Design review: a minibinder for the head-to-tail stopper

Target, the head-to-tail stopper: MFEVIDSTGTARATITVKVKDAPALTATHQTRQFQPVHLVFTFEYRPEMFDGKTVHRWTPVAITARGPRILKPSPNGAPRYGVEELTHNPSSMTSHPEWLRQLAAELVPSGAVRMGWL

Starting binder, 79 residues: MLVRMRIEIENGEKPKEGQKLVVLVEFLGRYFAFIFEYRNGEFVLIEAKEISKEEAERYMAIPPVIPDGVPDFEFEVKN

Modelled complex:
Amino acid sequence: MFEVIDSTGTARATITVKVKDAPALTATHQTRQFQPVHLVFTFEYRPEMFDGKTVHRWTPVAITARGPRILKPSPNGAPRYGVEELTHNPSSMTSHPEWLRQLAAELVPSGAVRMGWL
Amino acid sequence: MLVRMRIEIENGEKPKEGQKLVVLVEFLGRYFAFIFEYRNGEFVLIEAKEISKEEAERYMAIPPVIPDGVPDFEFEVKN
């Protein structure tokens, strides 16, 4: 039986996953591509009402892919690098490649984190 | 696969000296337990282990808490 605890706190968990050989992504509203090397999943821990009881649930709020982008060389020919990000807003289902959405869907039902006193 | 976890807490419960905290992580159908002890104003990791679903269910019976001061931690998920 869950005891309803009136927690005074909220929490945000950030899960960073290092990826290898992921497909290149296009940043939202840009034509430039970048190589994702980190995926960052953000969850918020909030009390919710369920069946007349307060339960605590981790809710996904952001998925960010980050990685380097090779920019045009400087005028002297030296290579230049940037950092690019693409963040998924959970209220938008349209801008991410299927493998990223599939990985996110595997994380979301997991109830990623639970903490308790021993 | 290397996974880094950061838990940022607002208005969390203040831990007491010697108090033990389990952080249970479910990731890709596997379960991991991280056991911390609060020592000298900070959590110290005492144990990190992959656990069975049955052991995870026993930890899930503990009332949930949101404590202040949970440190970043990492774990590796191998296939």

The site centred on two target strands. The binder's first strand paired backbone to backbone with target residues T10 to K18, and its second strand ran along the target's C-terminal stretch, A112 to L118. Binder F27 and L28 reached the target helix bearing L103, E106 and L107, while a binder loop from I62 to P67 lay across target R114 to W117.

All structures and binding outcomes here were computed from predicted complexes, not measured. Each candidate was made from the best design so far, called the baseline, and compared with it.

With the mutation V3N, the complex was predicted to form less readily. Binder V3, in the first strand, had rested against target V17, and the variant could not be placed reliably on the target. A polar amide probably made a poor partner for that nonpolar side chain. The starting design remained the baseline.

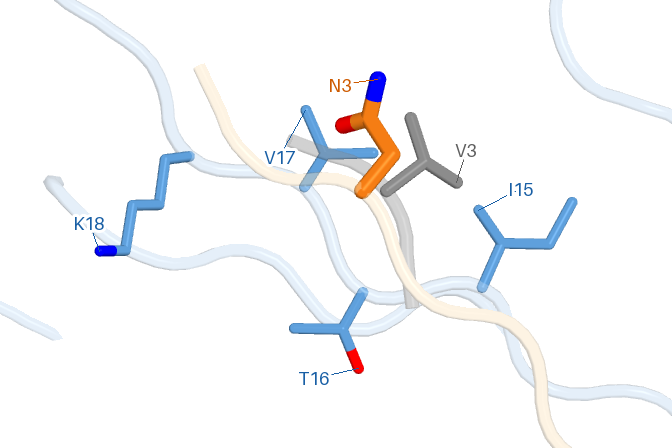
V3N near target I15, T16, V17 and K18, with the old side chain gray, the new one orange and target residues blue. These views use one predicted model apiece and draw its polar contacts as dashes; only those that persist from model to model count as bonds in the text.

The L21Q candidate was expected to hold the target about as tightly as the baseline. In the second strand, binder L21 had touched target G116 and W117, and glutamine kept only W117. Elsewhere, binder Q19 and E26 gained hydrogen bonds to the target backbone, while L28 lost contact with target E106. The gains and losses may have cancelled, and the mutation was not kept.

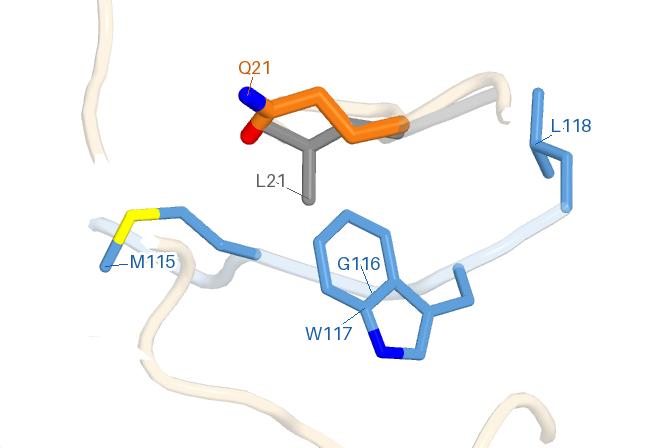
L21Q beside target M115, G116, W117 and L118.

Given N11F and K20E together, predicted binding dropped. Binder N11, in a loop, had made a backbone hydrogen bond with target G9, and K20, in the second strand, had paired with and leaned on target L118. No dependable model of the new complex emerged, so the loss could not be traced to a contact or to either mutation alone. Both were discarded.

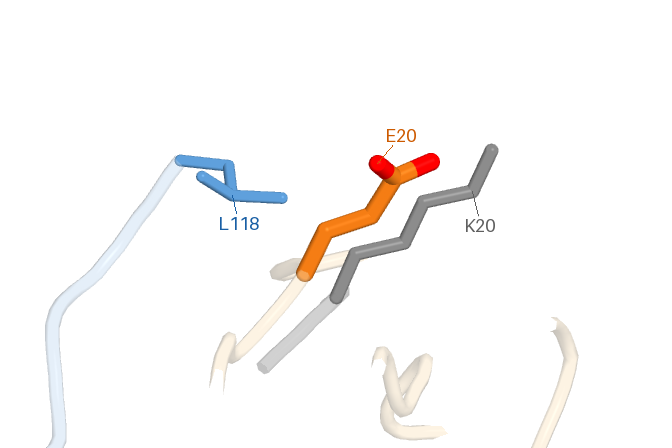
K20E beside target L118.

Versus the baseline, the candidate with I9Q and I66Q was predicted to be the stronger binder. Position 9, in the first strand, only grazed the target before and after. In the binder's loop, I66 had touched target G9 and Y45, whereas Q66 lay against T8, a polar neighbour that may suit an amide. The first strand also appeared to slip by two residues: binder L2 paired with target T16 instead of K18, and binder M1 and V3 met target I15. Neither mutation was tested alone, and both entered the baseline.

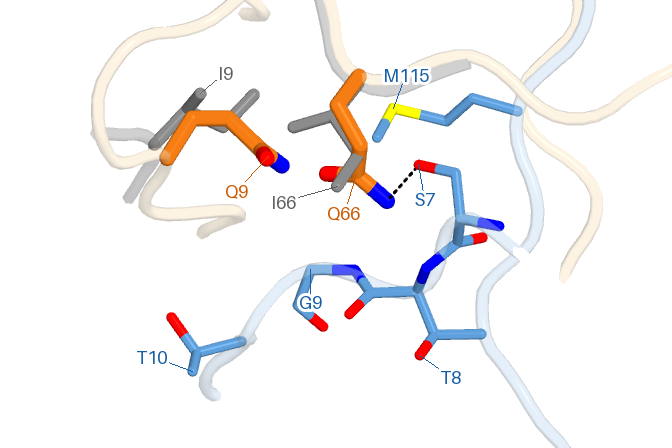
I66Q and I9Q near target S7 to T10 and M115, with the old binder laid onto the new pose.

When the binder took L2T and V65L, the modelled complex formed about as readily. Binder position 2 kept its backbone bond with target T16, an interaction that does not directly use the side chain. In the loop, L65 retained valine's backbone bond with target M115 and its contacts with G116 and W117, but no longer packed against M115. That loss seemed tolerable, and the baseline stood.

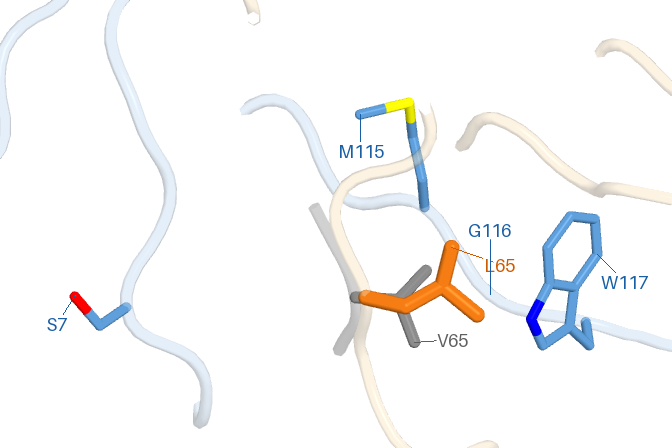
V65L among target S7, M115, G116 and W117.

With E26Y in place, the target was predicted to be held about equally tightly. Binder E26, in the second strand, had touched target G111. Tyrosine also reached target F2 and S110 and made a backbone bond with A112. The contacts did not explain why this wider footprint brought no benefit, and E26 stayed.

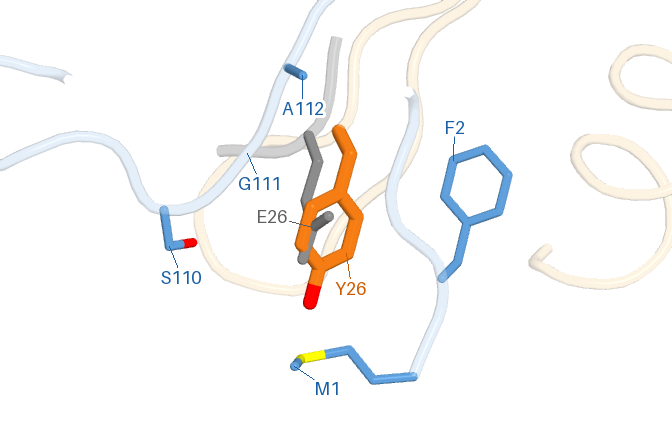
E26Y near target M1, F2, S110, G111 and A112.

Computed binding stayed level with K20R. Arginine preserved lysine's positive charge and long side chain, along with the backbone bond and packing at target L118. Binder V3 lost its contact with target I15 at no evident cost. The mutation was not carried forward.

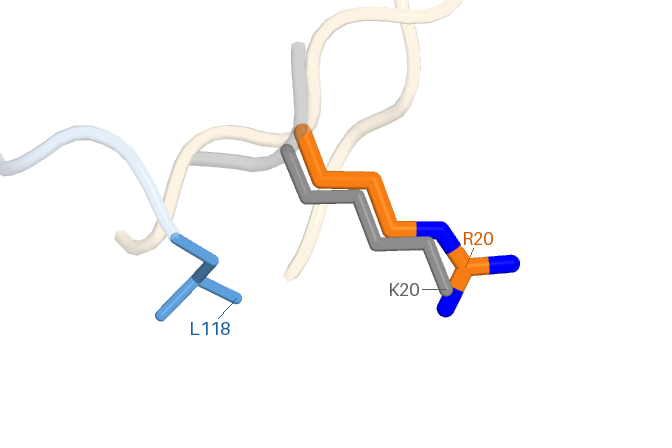
K20R beside target L118.

The F43A variant was modelled as about as good a binder as the baseline. Binder F43, in the fourth strand, had lain against target W117, and alanine made no lasting contact with the target. Binder Y38 now touched W117, so one aromatic ring may have stood in for another. F43 was retained.

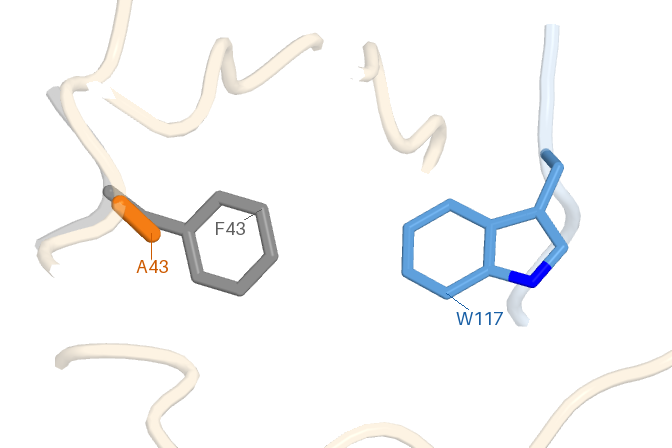
F43A near target W117.

With I7V and K20L, the complex was expected to form about as readily as before. Binder I7, in the first strand, had reached target V113 and M115, while the shorter valine reached only M115. Leucine at binder position 20 kept the backbone bond and packing with target L118, suggesting that a positive charge was not required there. Neither mutation was kept.

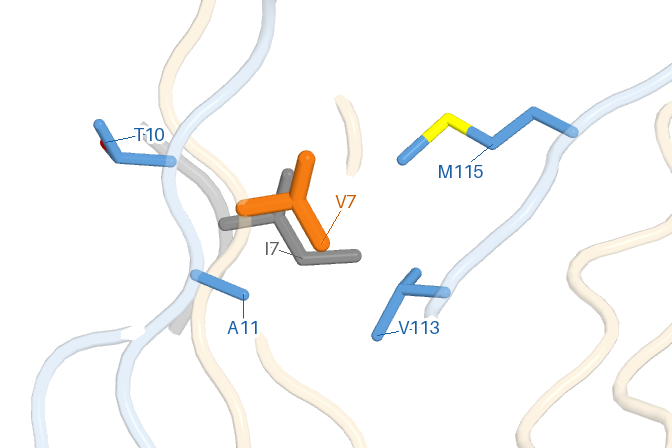
I7V near target T10, A11, V113 and M115.

The F27N candidate was predicted to hold the target more weakly. At the end of the second strand, binder F27 had sat against target I15 and P109, whereas asparagine merely brushed P109 and S110. Binder L2 and E8 also lost their backbone bonds with target T16 and T10. A small polar side chain probably could not cover this nonpolar patch, which may have helped steady the first strand. The baseline was unchanged.

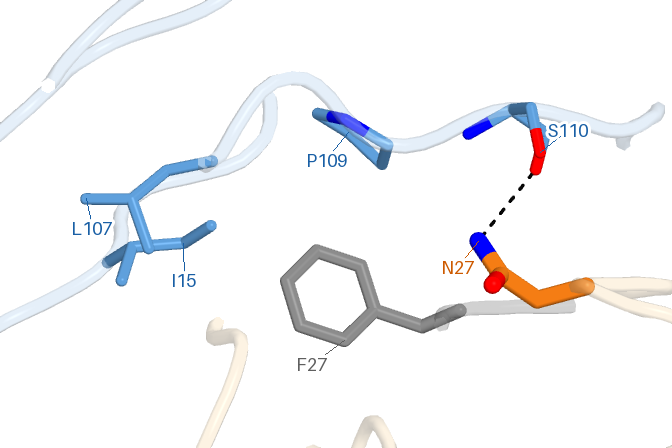
F27N among target I15, L107, P109 and S110.

Given L2K and Q19D, modelled binding held steady. Binder K2 kept the backbone bond with target T16, and D19, in the second strand, lay against target W117 as glutamine had. Those contacts apparently tolerated the new charges, although binder V3 lost touch with target I15. The pair was set aside.

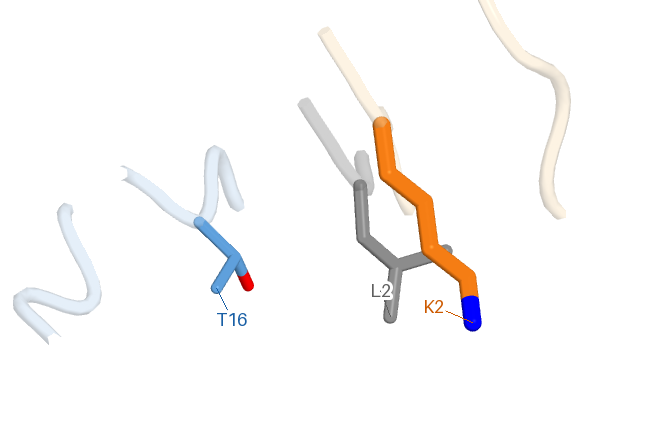
L2K beside target T16.

Against the baseline, R6I was predicted to give a comparable binder. Position 6, in the first strand, paired with target R12 through the backbone in both versions, which probably explains why so different a side chain mattered little. Binder I7, P64 and Q66 lost contacts with target V113, D6 and T8, respectively, without a clear penalty. R6 stayed.

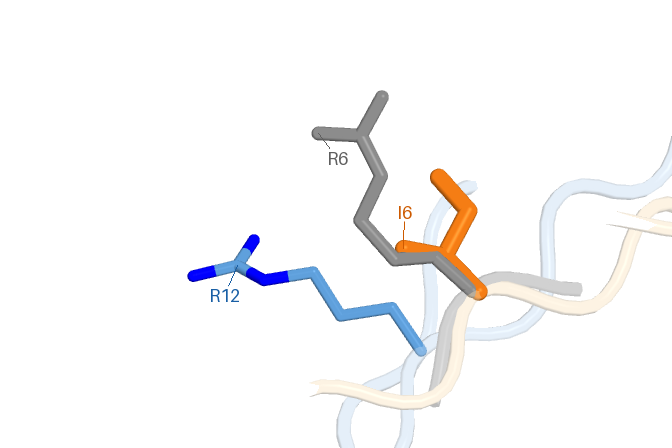
R6I beside target R12.

Once the binder carried V23K, the complex was predicted to form far less readily. Binder V23 had packed against target M115 from the middle of the second strand, and the variant had no trustworthy bound arrangement. Lysine probably put a long, charged side chain into a snug nonpolar region, where shedding its water would be costly. The mutation was rejected.

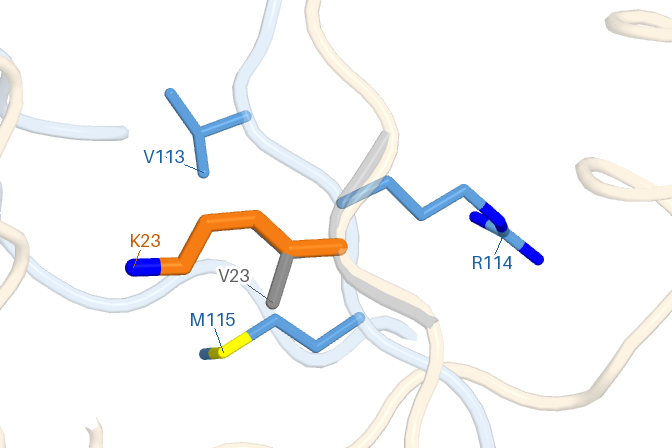
V23K near target V113, R114 and M115, with the variant laid onto the earlier design's pose.

With F27L, the target was expected to be held far more tightly. Leucine touched target I15 and P109, just as phenylalanine had. Binder M1 gained contact with target V17 and binder E8 a hydrogen bond to target T10, while Q66 left target T8. These modest changes did not account for the size of the gain. Taken with F27N, the result suggested that the patch needed a nonpolar side chain and accommodated leucine better than a bulky ring. F27L joined the baseline.

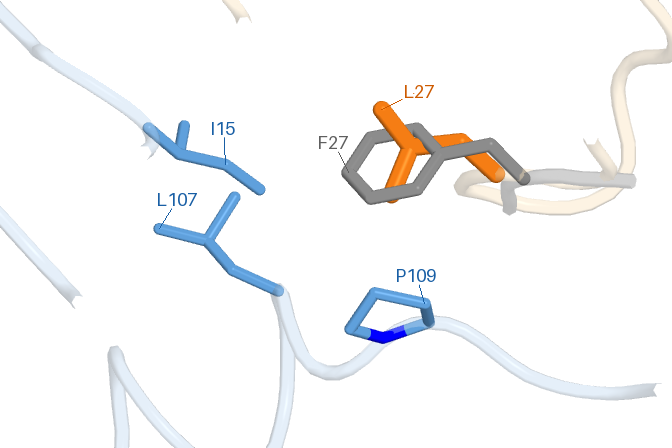
F27L among target I15, L107 and P109.

Predicted binding fell sharply with V3A and V22I. Binder V3 had packed against target I15, but alanine only skimmed T14 and I15, and binder L27 lost its hold on I15 too. In the second strand, I22 kept valine's backbone bond with target G116 and its packing with G116 and L118. The contacts pointed to lost bulk at position 3 as the likelier cause, though the mutations were not separated. Both were dropped.

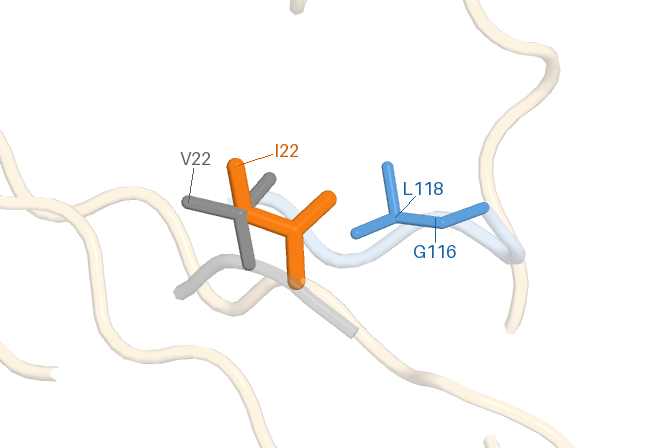
V22I beside target G116 and L118.

Compared with the baseline, the variant with L2H and L28R was computed to be the stronger binder. Binder H2 kept the backbone bond with target T16. In the loop after the second strand, L28 had hardly reached target E106, whereas arginine hydrogen-bonded to the E106 backbone and lay against L107. Its length and hydrogen-bonding tip offered a plausible explanation, but a contribution from histidine could not be excluded. Both mutations were carried forward.

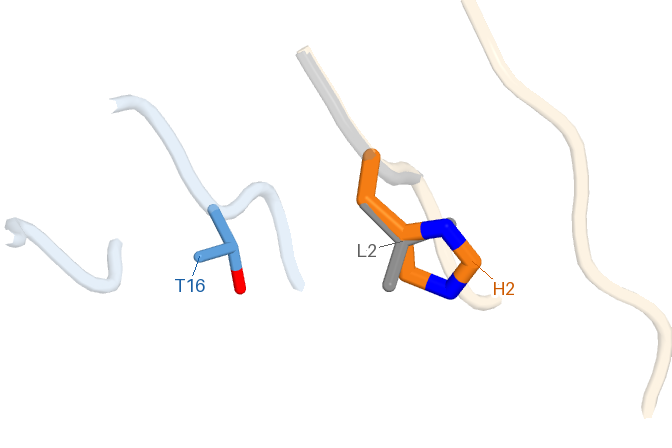
L2H beside target T16.

With P71T, the modelled complex formed more readily. Binder P71, in the fifth strand, had no persistent target contact, and threonine only grazed target M115. The binder shifted, however, and its first strand regained the starting alignment: H2 paired with target K18, R4 paired with target T16, and V3 moved from target I15 to V17. The benefit was probably indirect, perhaps because threonine suits a strand better than proline, which lacks a backbone hydrogen-bond donor. P71T entered the baseline.

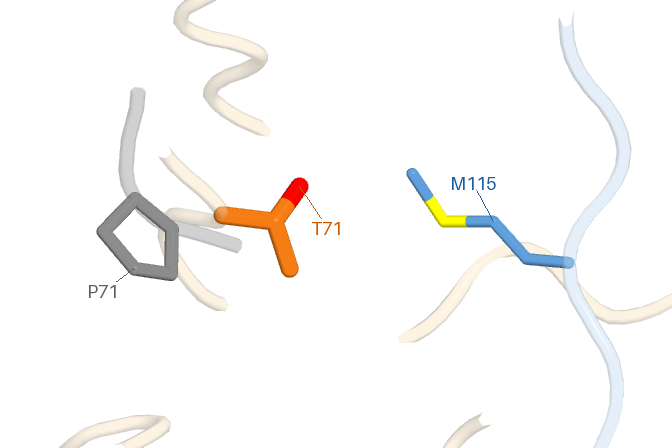
P71T near target M115, with the old binder laid onto the new pose.

A candidate with Q19D alone was predicted to grip the target about as tightly. Aspartate kept glutamine's contact with target W117, as it had alongside L2K. Binder L24, E26 and M60 all lost contact with target F2, suggesting that this packing was dispensable. Q19 was retained.

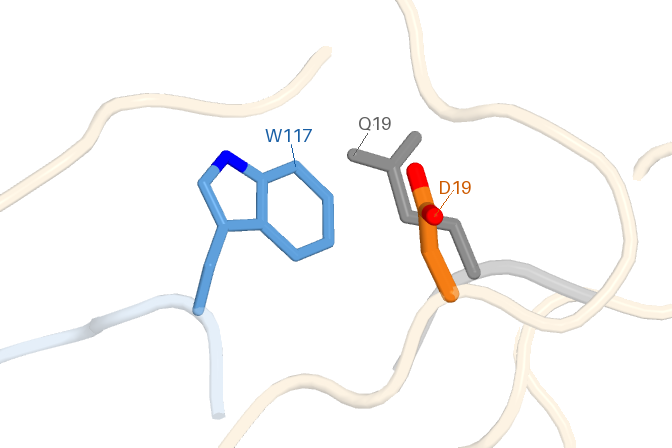
Q19D beside target W117.

Versus the baseline, the variant with Q19F and L24Y was predicted to be a much weaker binder. Binder F19 still touched target W117. In the second strand, Y24 stayed against target R114 but lost leucine's backbone bond to it, and binder I7 lost target V113. Contacts with target F2 also disappeared, though Q19D had shed those without harm. The larger tyrosine may have disturbed the strand pairing, but neither mutation was isolated, and neither was kept.

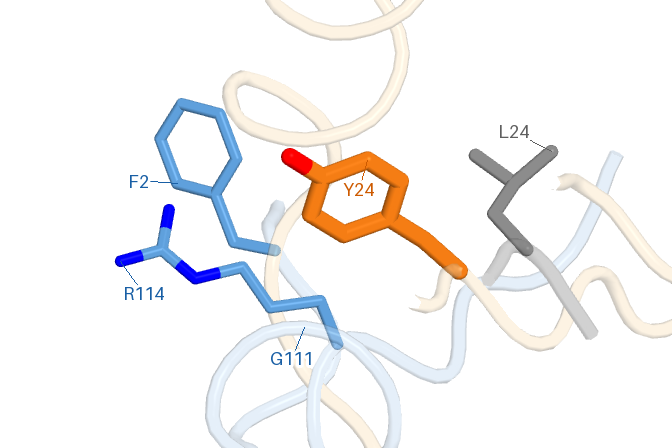
L24Y near target F2, G111 and R114.

The best design combined L2H, I9Q, F27L, L28R, I66Q and P71T. It was predicted to bind far better than the starting design, and its interface was modelled with confidence.

Final binder: MHVRMRIEQENGEKPKEGQKLVVLVELRGRYFAFIFEYRNGEFVLIEAKEISKEEAERYMAIPPVQPDGVTDFEFEVKN

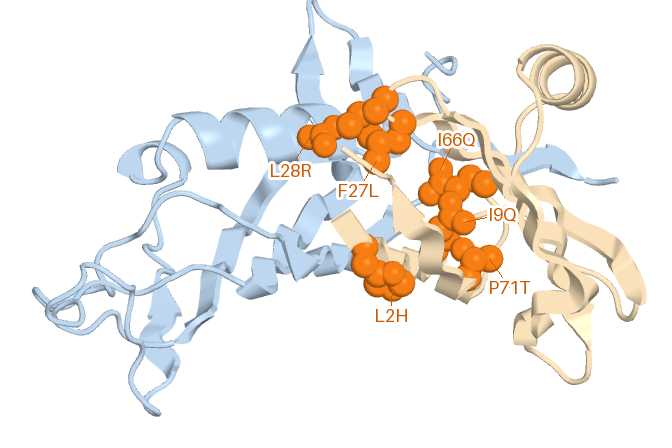
The whole final complex, with the target pale blue, the binder pale orange and side chains that differ from the start shown as orange spheres.

Overall, the predictions favored backbone pairing with both target strands. Binder positions 2, 4, 6, 8 and 10 paired with target K18, T16, T14, R12 and T10, and positions 20, 22, 24 and 26 with target L118, G116, R114 and A112. Between these, nonpolar binder side chains met the target: V3 against V17, M5 against I15 and V113, I7 against V113 and M115, and V23 against M115. Binder positions 2, 6 and 20 accepted quite different side chains, and individual changes around target W117 at binder positions 19, 21 and 43 made little difference.

Beside the target helix, the predictions most clearly favored leucine at binder position 27, which finally rested against target E106 and L107. As parts of paired changes, they also favored arginine at 28, which ended in a salt bridge with target E106, and glutamines at 9 and 66, the latter hydrogen-bonding to target S7 and the T10 backbone. Threonine was preferred to proline at binder position 71. The predictions argued against asparagine at binder positions 3 and 27 and strongly against lysine at 23. With less certainty, because each came with another mutation, they also discouraged alanine at 3, tyrosine at 24, and the combination of N11F with K20E.